Student: The target is CoA pyrophosphatase, with this sequence: MDFDRVGAHDPVMVTGEKREAAIVIPVLSREGGEAILFTKRADHLSEHPGQMAFPGGGREPGDADLLATALREANEEIGLDPTAVHVVGRLDDIRTITGYSVRPFVGRIPDREYRPDDAEVAEIVTLPVAALTDLDNYESERRNHPHYGEVRLHFFYVDGYAVWGATAQMLVQLLELATDWEMPPEPDRYAGPGDDLPERVRDEGQ

The starting minibinder is: SKIRQILFYIFLLDPIFGPKLVDAAEEVFNKHGGFESEEAFNELKERIKEVVPELDDDEARKNAQIFADYSKEALQ

Modelled complex:
């Protein structure tokens, strides 16, 4: 991965939201190449797949800045030592339907085993960038969202895991900045509001 | 479930509160059989405020209306 391109990125910022949150996208360097760390949410309902996410949460009064928010949440969720993180840059801010701005940081972390340290995290998953950049593991569709208008949904299928939703949106931006990967110019399909999501993410956890 | 797919899509770009909002809204939907009754809608609004306590009543009502309207359209 080219981290200098991530650091040189001039992120689009969300303005006008009073409520702030942050995440960190954790990148490990391994002998075979980089891997990205995800958390898998603990499933409170037996039929629902745990969602893949990055560590993060809402800003609290004790946080000096949004980076501190992201690193505090990562420490709580996966035991990541804040002082061991090398921040390489930011992605574009995300505006949520609930009136939050979310700031994604990209951070290099030590290649070691991380374990859940929060009841809401069921599993920590690391996926190779080489597999995430393989277009055989990727599909996308275009839909109209009631709040965001027309959006392109991205789906990555690696090692039996599915990465999609907001996590995949951030992953696409990171991969296009830091690698030779480019999303295909056309989606695989167009979907209506009542159409099912791809089979591999429908009720998956079964 | 179909309702869970719809709710997840509503919260597509909310990496922080999205999952908890989906769970809360699905519970309300399953309890009442939808969001159409005044009781179901008010419960949805209150559950949104529990998940995102910084939202005031008007903001939570606006969000609940978007969820109810979209889920109704998508289930047709």
């Amino acid at each position: 991965m080219d981290f200098d391109r991530v650091g040189a990125h001039d992120p689009v910022m969300v303005t006008g939201e009073k409520r702030e949150a942050a995440i960190v996208i954790p990148v490990l360097s391994r002998e075979g190449g980089e891997a990205i760390l995800f958390t898998k949410r603990a499933d409170h309902l037996s039929e629902h797949p745990g969602q893949m996410a990055f560590p993060g949460g809402g800003r609290e009064p004790g946080d000096a800045d949004l980076l501190a928010t992201a690193l505090r949440e990562a420490n709580e969720e996966i035991g990541l030592d804040p002082t061991a993180v090398h921040v390489v840059g930011r992605l574009d801010d995300i505006r949520t339907i609930t009136g939050y701005s979310v700031r994604p940081f990209v951070g290099r972390i030590p290649d070691r085993e991380y374990r859940p340290d929060d009841a809401e995290v069921a599993e920590i998953v690391t996926l190779p960038v080489a597999a995430l950049t393989d277009l055989d593991n990727y599909e996308s569709e275009r839909r109209n969202h009631p709040h965001y208008g027309e959006v392109r949904l991205h789906f990555f299928y690696v090692d039996g895991y599915a990465v999609w939703g907001a996590t995949a949106q951030m992953l696409v931006q990171l991969l296009e900045l830091a690698t030779d990967w480019e999303m295909p110019p056309e989606p695989d399909r167009y979907a209506g509001p009542g159409d099912d999501l791809p089979e591999r993410v429908r009720d998956e956890g079964q | 479930s179909k309702i869970r797919q719809i709710l997840f899509y509503i919260f597509l770009l909310d990496p922080i509160f999205g999952p908890k909002l989906v769970d809360a809204a699905e519970e309300v939907f399953n309890k009442h059989g939808g969001f159409e009754s005044e009781e179901a809608f008010n419960e949805l609004k209150e559950r949104i405020k529990e998940v995102v306590p910084e939202l005031d009543d008007d903001e939570a009502r606006k969000n609940a209306q978007i969820f109810a309207d979209y889920s109704k359209e998508a289930l047709q």

Tutor: All the structures and shifts in binding we discuss are computed predictions, not laboratory observations.

Student: Does the binder mutant Y9F with I66L sacrifice binding strength?

Tutor: No, predicted strength improves, making this the running best. In helix 1, F9 loses the tyrosine hydroxyl's hydrogen bonds to the target backbone but still nestles against target R143, N144, H145, V151 and L153. In helix 4, L66 keeps target I97 and also reaches P146. Nonpolar packing may matter more here than the hydroxyl, though either change could be responsible.

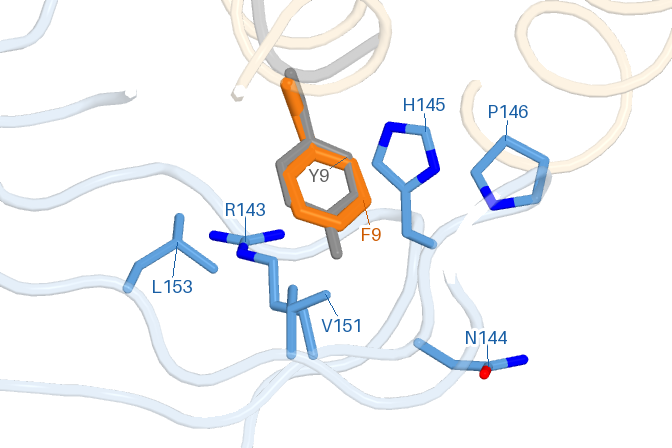
Y9F is shown near target R143, H145, V151 and L153, with the old side chain gray, the new one orange and target residues blue. Dashes in these pictures mark polar contacts in a single prediction; the discussion ignores those that don't recur across predictions.

Student: If we introduce F17D and D23E in helix 2, should we expect the binder to improve?

Tutor: No, expect no meaningful difference, so neither is kept. D17 still meets target Y100 and adds a salt bridge to R19. E23, like the aspartate, pairs with target R41 while sitting near the like-charged D43. Contacts lost elsewhere may offset the new bridge.

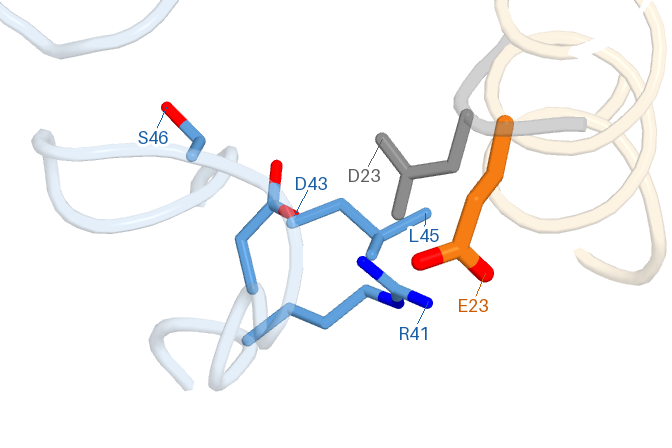
D23E is shown beside target R41 and D43.

Student: Would a mutant with L55Y and E59D lose its grip on the target?

Tutor: No, its modelled grip stays about the same, and the running best stands. The larger loop residue Y55 reaches target R19 and hydrogen-bonds to the T98 backbone. In helix 4, however, the shorter D59 loses its salt bridge to target R19, so gain and loss may cancel.

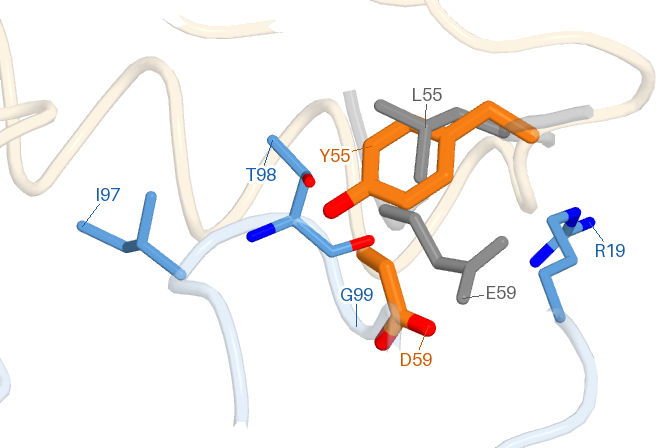
L55Y and E59D are shown with target R19 and T98.

Student: Is binding enhanced by R4N with P15F?

Tutor: No, it is predicted to diminish, and both are dropped. In helix 1, N4 hydrogen-bonds to target H48 and avoids the arginine's repulsion with R41, but gives up a salt bridge to D43. In the following loop, F15 keeps the proline's contacts with target V102, A166 and M170 and adds I23. Losing the bridge or the proline's rigidity may outweigh that extra packing.

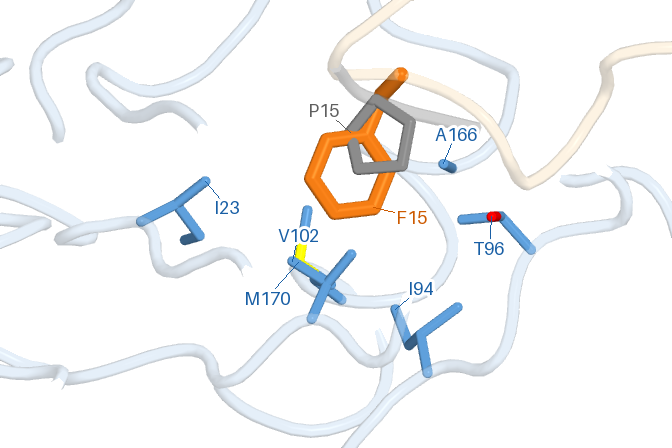
P15F is shown among target I23, V102, A166 and M170.

Student: Does E54D with A74H cost binding strength?

Tutor: No, computed strength is preserved, though neither change carries forward. The shorter loop residue D54 keeps a backbone hydrogen bond to target R19 but loses the bond to Y100. In helix 4, H74 rests on target P193 just as the alanine does.

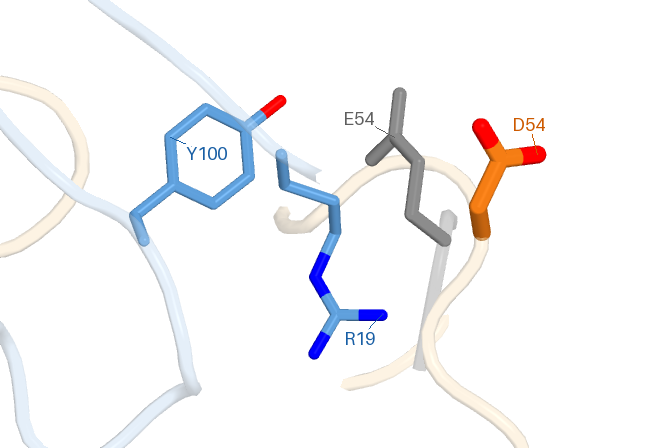
E54D is shown with target R19 and Y100.

Student: Should we expect improvement from I10L and L13F?

Tutor: No, expect much the same binding, so the running best stays. L10 in helix 1 keeps its backbone hydrogen bond to target H145 and adds contact with I97 and P146. Loop residue F13 retains target Y148 and Q169 and picks up V151. The contacts don't explain why this added packing brings no benefit.

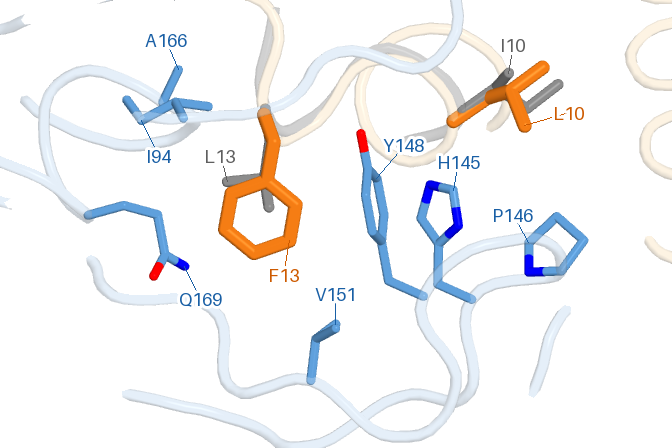
L13F and I10L are shown near target H145, P146, Y148 and V151.

Student: Would S1Y with L21A loosen the binder's grip?

Tutor: Yes, its predicted grip loosens, and both are discarded. The terminal S1 only grazes target D203, as L21 in helix 2 does target T98, and neither replacement makes a lasting contact. Elsewhere, binder I16, E54 and L55 lose contacts with target A21, Y100 and T98, respectively. Perhaps L21 supports the binding surface from within, but its effect can't be separated from that of S1Y.

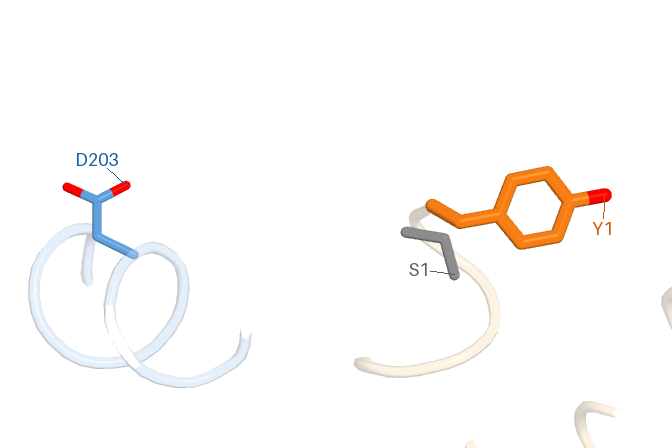
S1Y is shown with target D203.

Student: Do P15Y and L66H enhance binding?

Tutor: No, modelled binding is greatly diminished, so neither is kept. Y15 reaches target I23, A53 and T167 and hydrogen-bonds to the F54 backbone, but leaves V102. Nearby binder residues F8, L12 and L13 all shed contacts, suggesting that the bulky ring displaces the loop. The more polar H66 keeps target I97 but loses P146, which may contribute too.

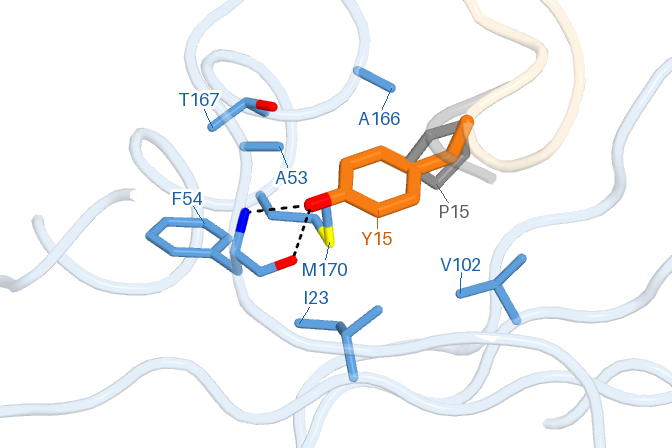
P15Y is shown among target I23, F54, V102 and M170.

Student: Does F8M with L12A sacrifice strength?

Tutor: No, predicted strength improves, and this becomes the running best, with Y9F and I66L still in place. The flexible M8 in helix 1 stays on target W164 and trades Q51 for L197. In the loop, A12 gives up target V151, L153 and G165, touches W164 and keeps its backbone hydrogen bond to A166. Binder L13 takes over target V151 and G165, so the slimmer pair may let this segment settle more comfortably.

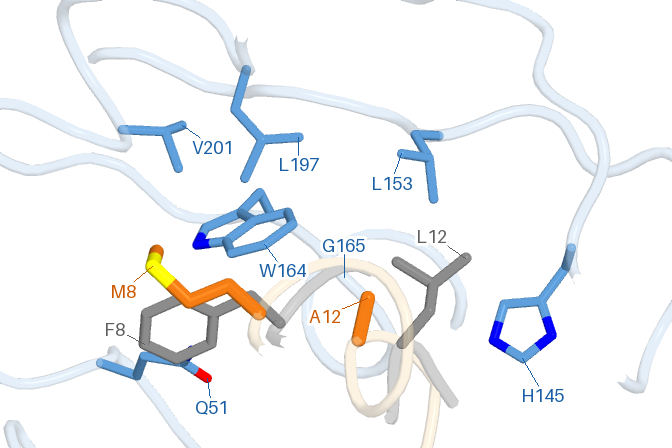
L12A and F8M are shown near target Q51, L153, W164 and L197.

Student: If we introduce Q5N and E54D, should the binder improve?

Tutor: No, expect no real difference, and the running best stands. In helix 1, the shorter N5 still touches target R202 but loses hydrogen bonds to D196 and the L197 backbone. D54 again lacks the bond to target Y100. These polar contacts may be worth little because water competes for them.

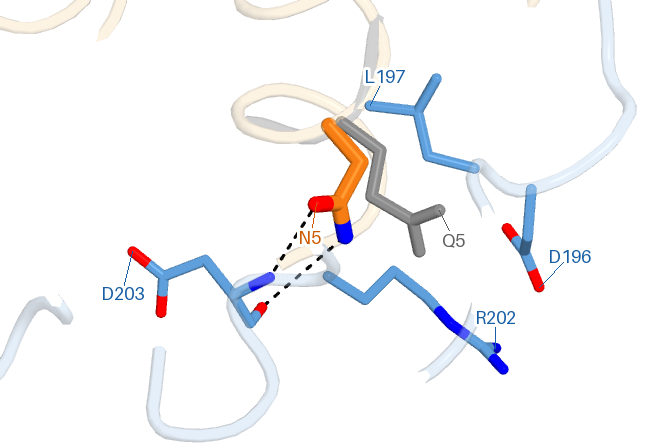
Q5N is shown beside target D196, L197 and R202.

Student: Would the loop mutant A12G with D14E lose grip?

Tutor: No, its computed grip holds about level, and neither change is adopted. G12 loses target W164 but retains the hydrogen bond to A166, which needs no side chain. E14 stays against target T96 while losing the aspartate's hydrogen bond to T98.

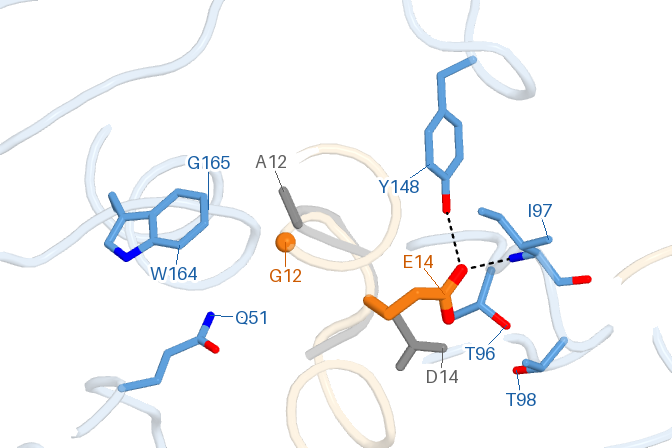
D14E and A12G are shown with target T96, T98 and W164.

Student: Is binding enhanced by L13G and D56I, both in loops?

Tutor: No, it is predicted to be essentially unaltered, so neither carries forward. G13 gives up the leucine's packing against target Y148, V151 and G165, leaving only glancing contacts. I56 loses a faint touch on target K18. The contacts don't explain why removing the leucine is tolerated.

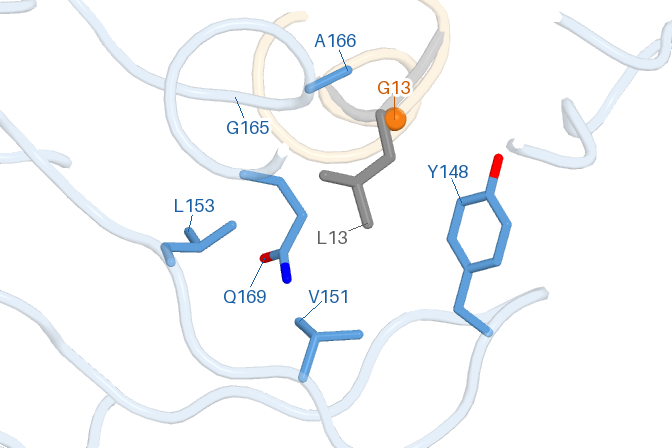
L13G is shown near target Y148, V151 and G165.

Student: Does K20G with E59L give up binding strength?

Tutor: No, modelled strength is preserved, and the running best stays. G20 in helix 2 loses the salt bridge to target E120. L59 loses those to target K18 and R19, and only brushes I97, T98 and G99. Such charge pairs may barely repay the cost of shedding their water.

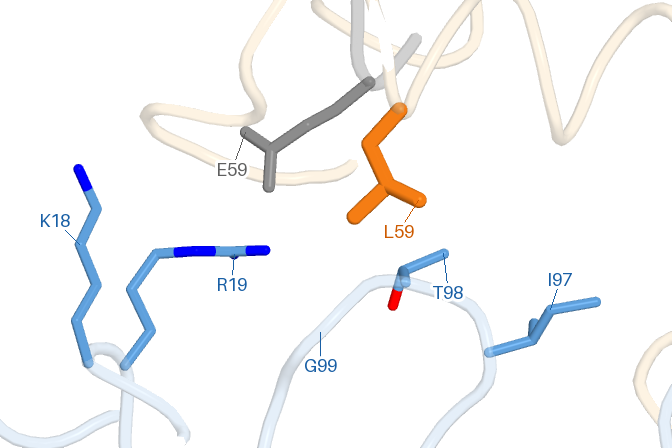
E59L is shown with target K18, R19 and T98.

Student: Should we expect P19V with E54D to improve the binder?

Tutor: No, expect about the same binding, so both are set aside. In helix 2, V19 lies against target R41 and Q51 as the proline does, plausibly because both are compact and nonpolar. D54 once more gives up the hydrogen bond to target Y100.

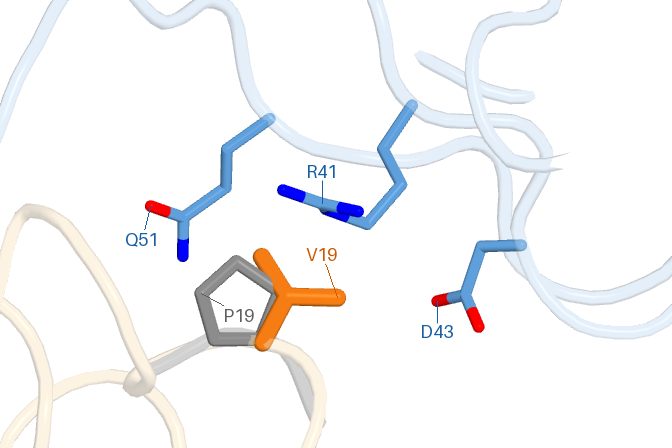
P19V is shown beside target R41, D43 and Q51.

Student: With N63L and F67V in helix 4, would the binder lose grip?

Tutor: No, its predicted grip tightens, making this the running best. N63 only skims target I97 and T98, whereas L63 sits against I97. The smaller V67 gives up the phenylalanine's contact with that residue, but binder F11 and L66 regain theirs. Together, the changes may fit a better hydrophobic cluster around target I97.

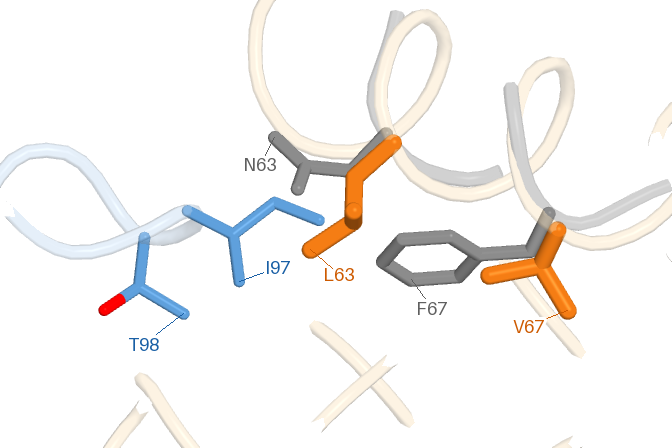
N63L and F67V are shown with target I97 and T98.

Student: Which design is best overall?

Tutor: That one, carrying F8M, Y9F, L12A, N63L, I66L and F67V. It is predicted to bind far better than the start, and its interface is modelled with confidence. Its sequence is: SKIRQILMFIFALDPIFGPKLVDAAEEVFNKHGGFESEEAFNELKERIKEVVPELDDDEARKLAQLVADYSKEALQ

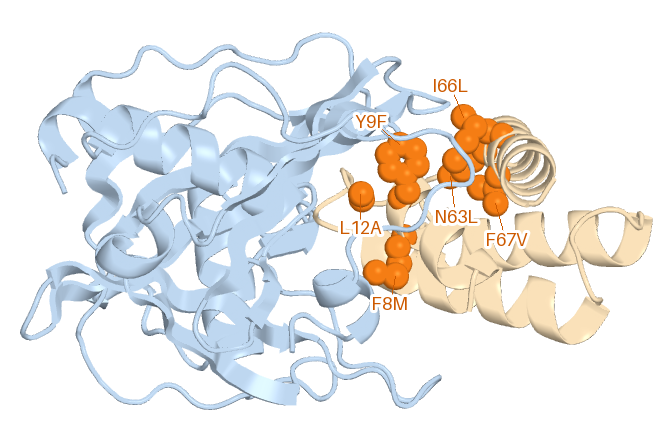
The whole final complex is shown with the target pale blue, the binder pale orange and side chains that differ from the start as orange spheres.

Student: What does this target want from a binder?

Tutor: The predictions favor well-fitted nonpolar side chains over sheer bulk, although paired changes leave individual credit uncertain. They favor methionine at binder position 8 and a small residue at 12 beside target W164, phenylalanine at 9 against target H145, V151 and L153, and leucines at 63 and 66 around target I97, with valine at 67. The binder's backbone at 9 and 10 hydrogen-bonds to target H145, and at 12 to target A166, while binder P15 fits against target V102, A166 and M170.

The polar contacts at binder positions 5, 14, 20, 54 and 59 appear negotiable, as does side-chain size at 13. The predictions argue against aromatic rings at 15, and suggest caution about histidine at 66, tyrosine at 1, or trimming the binder's R4 or L21.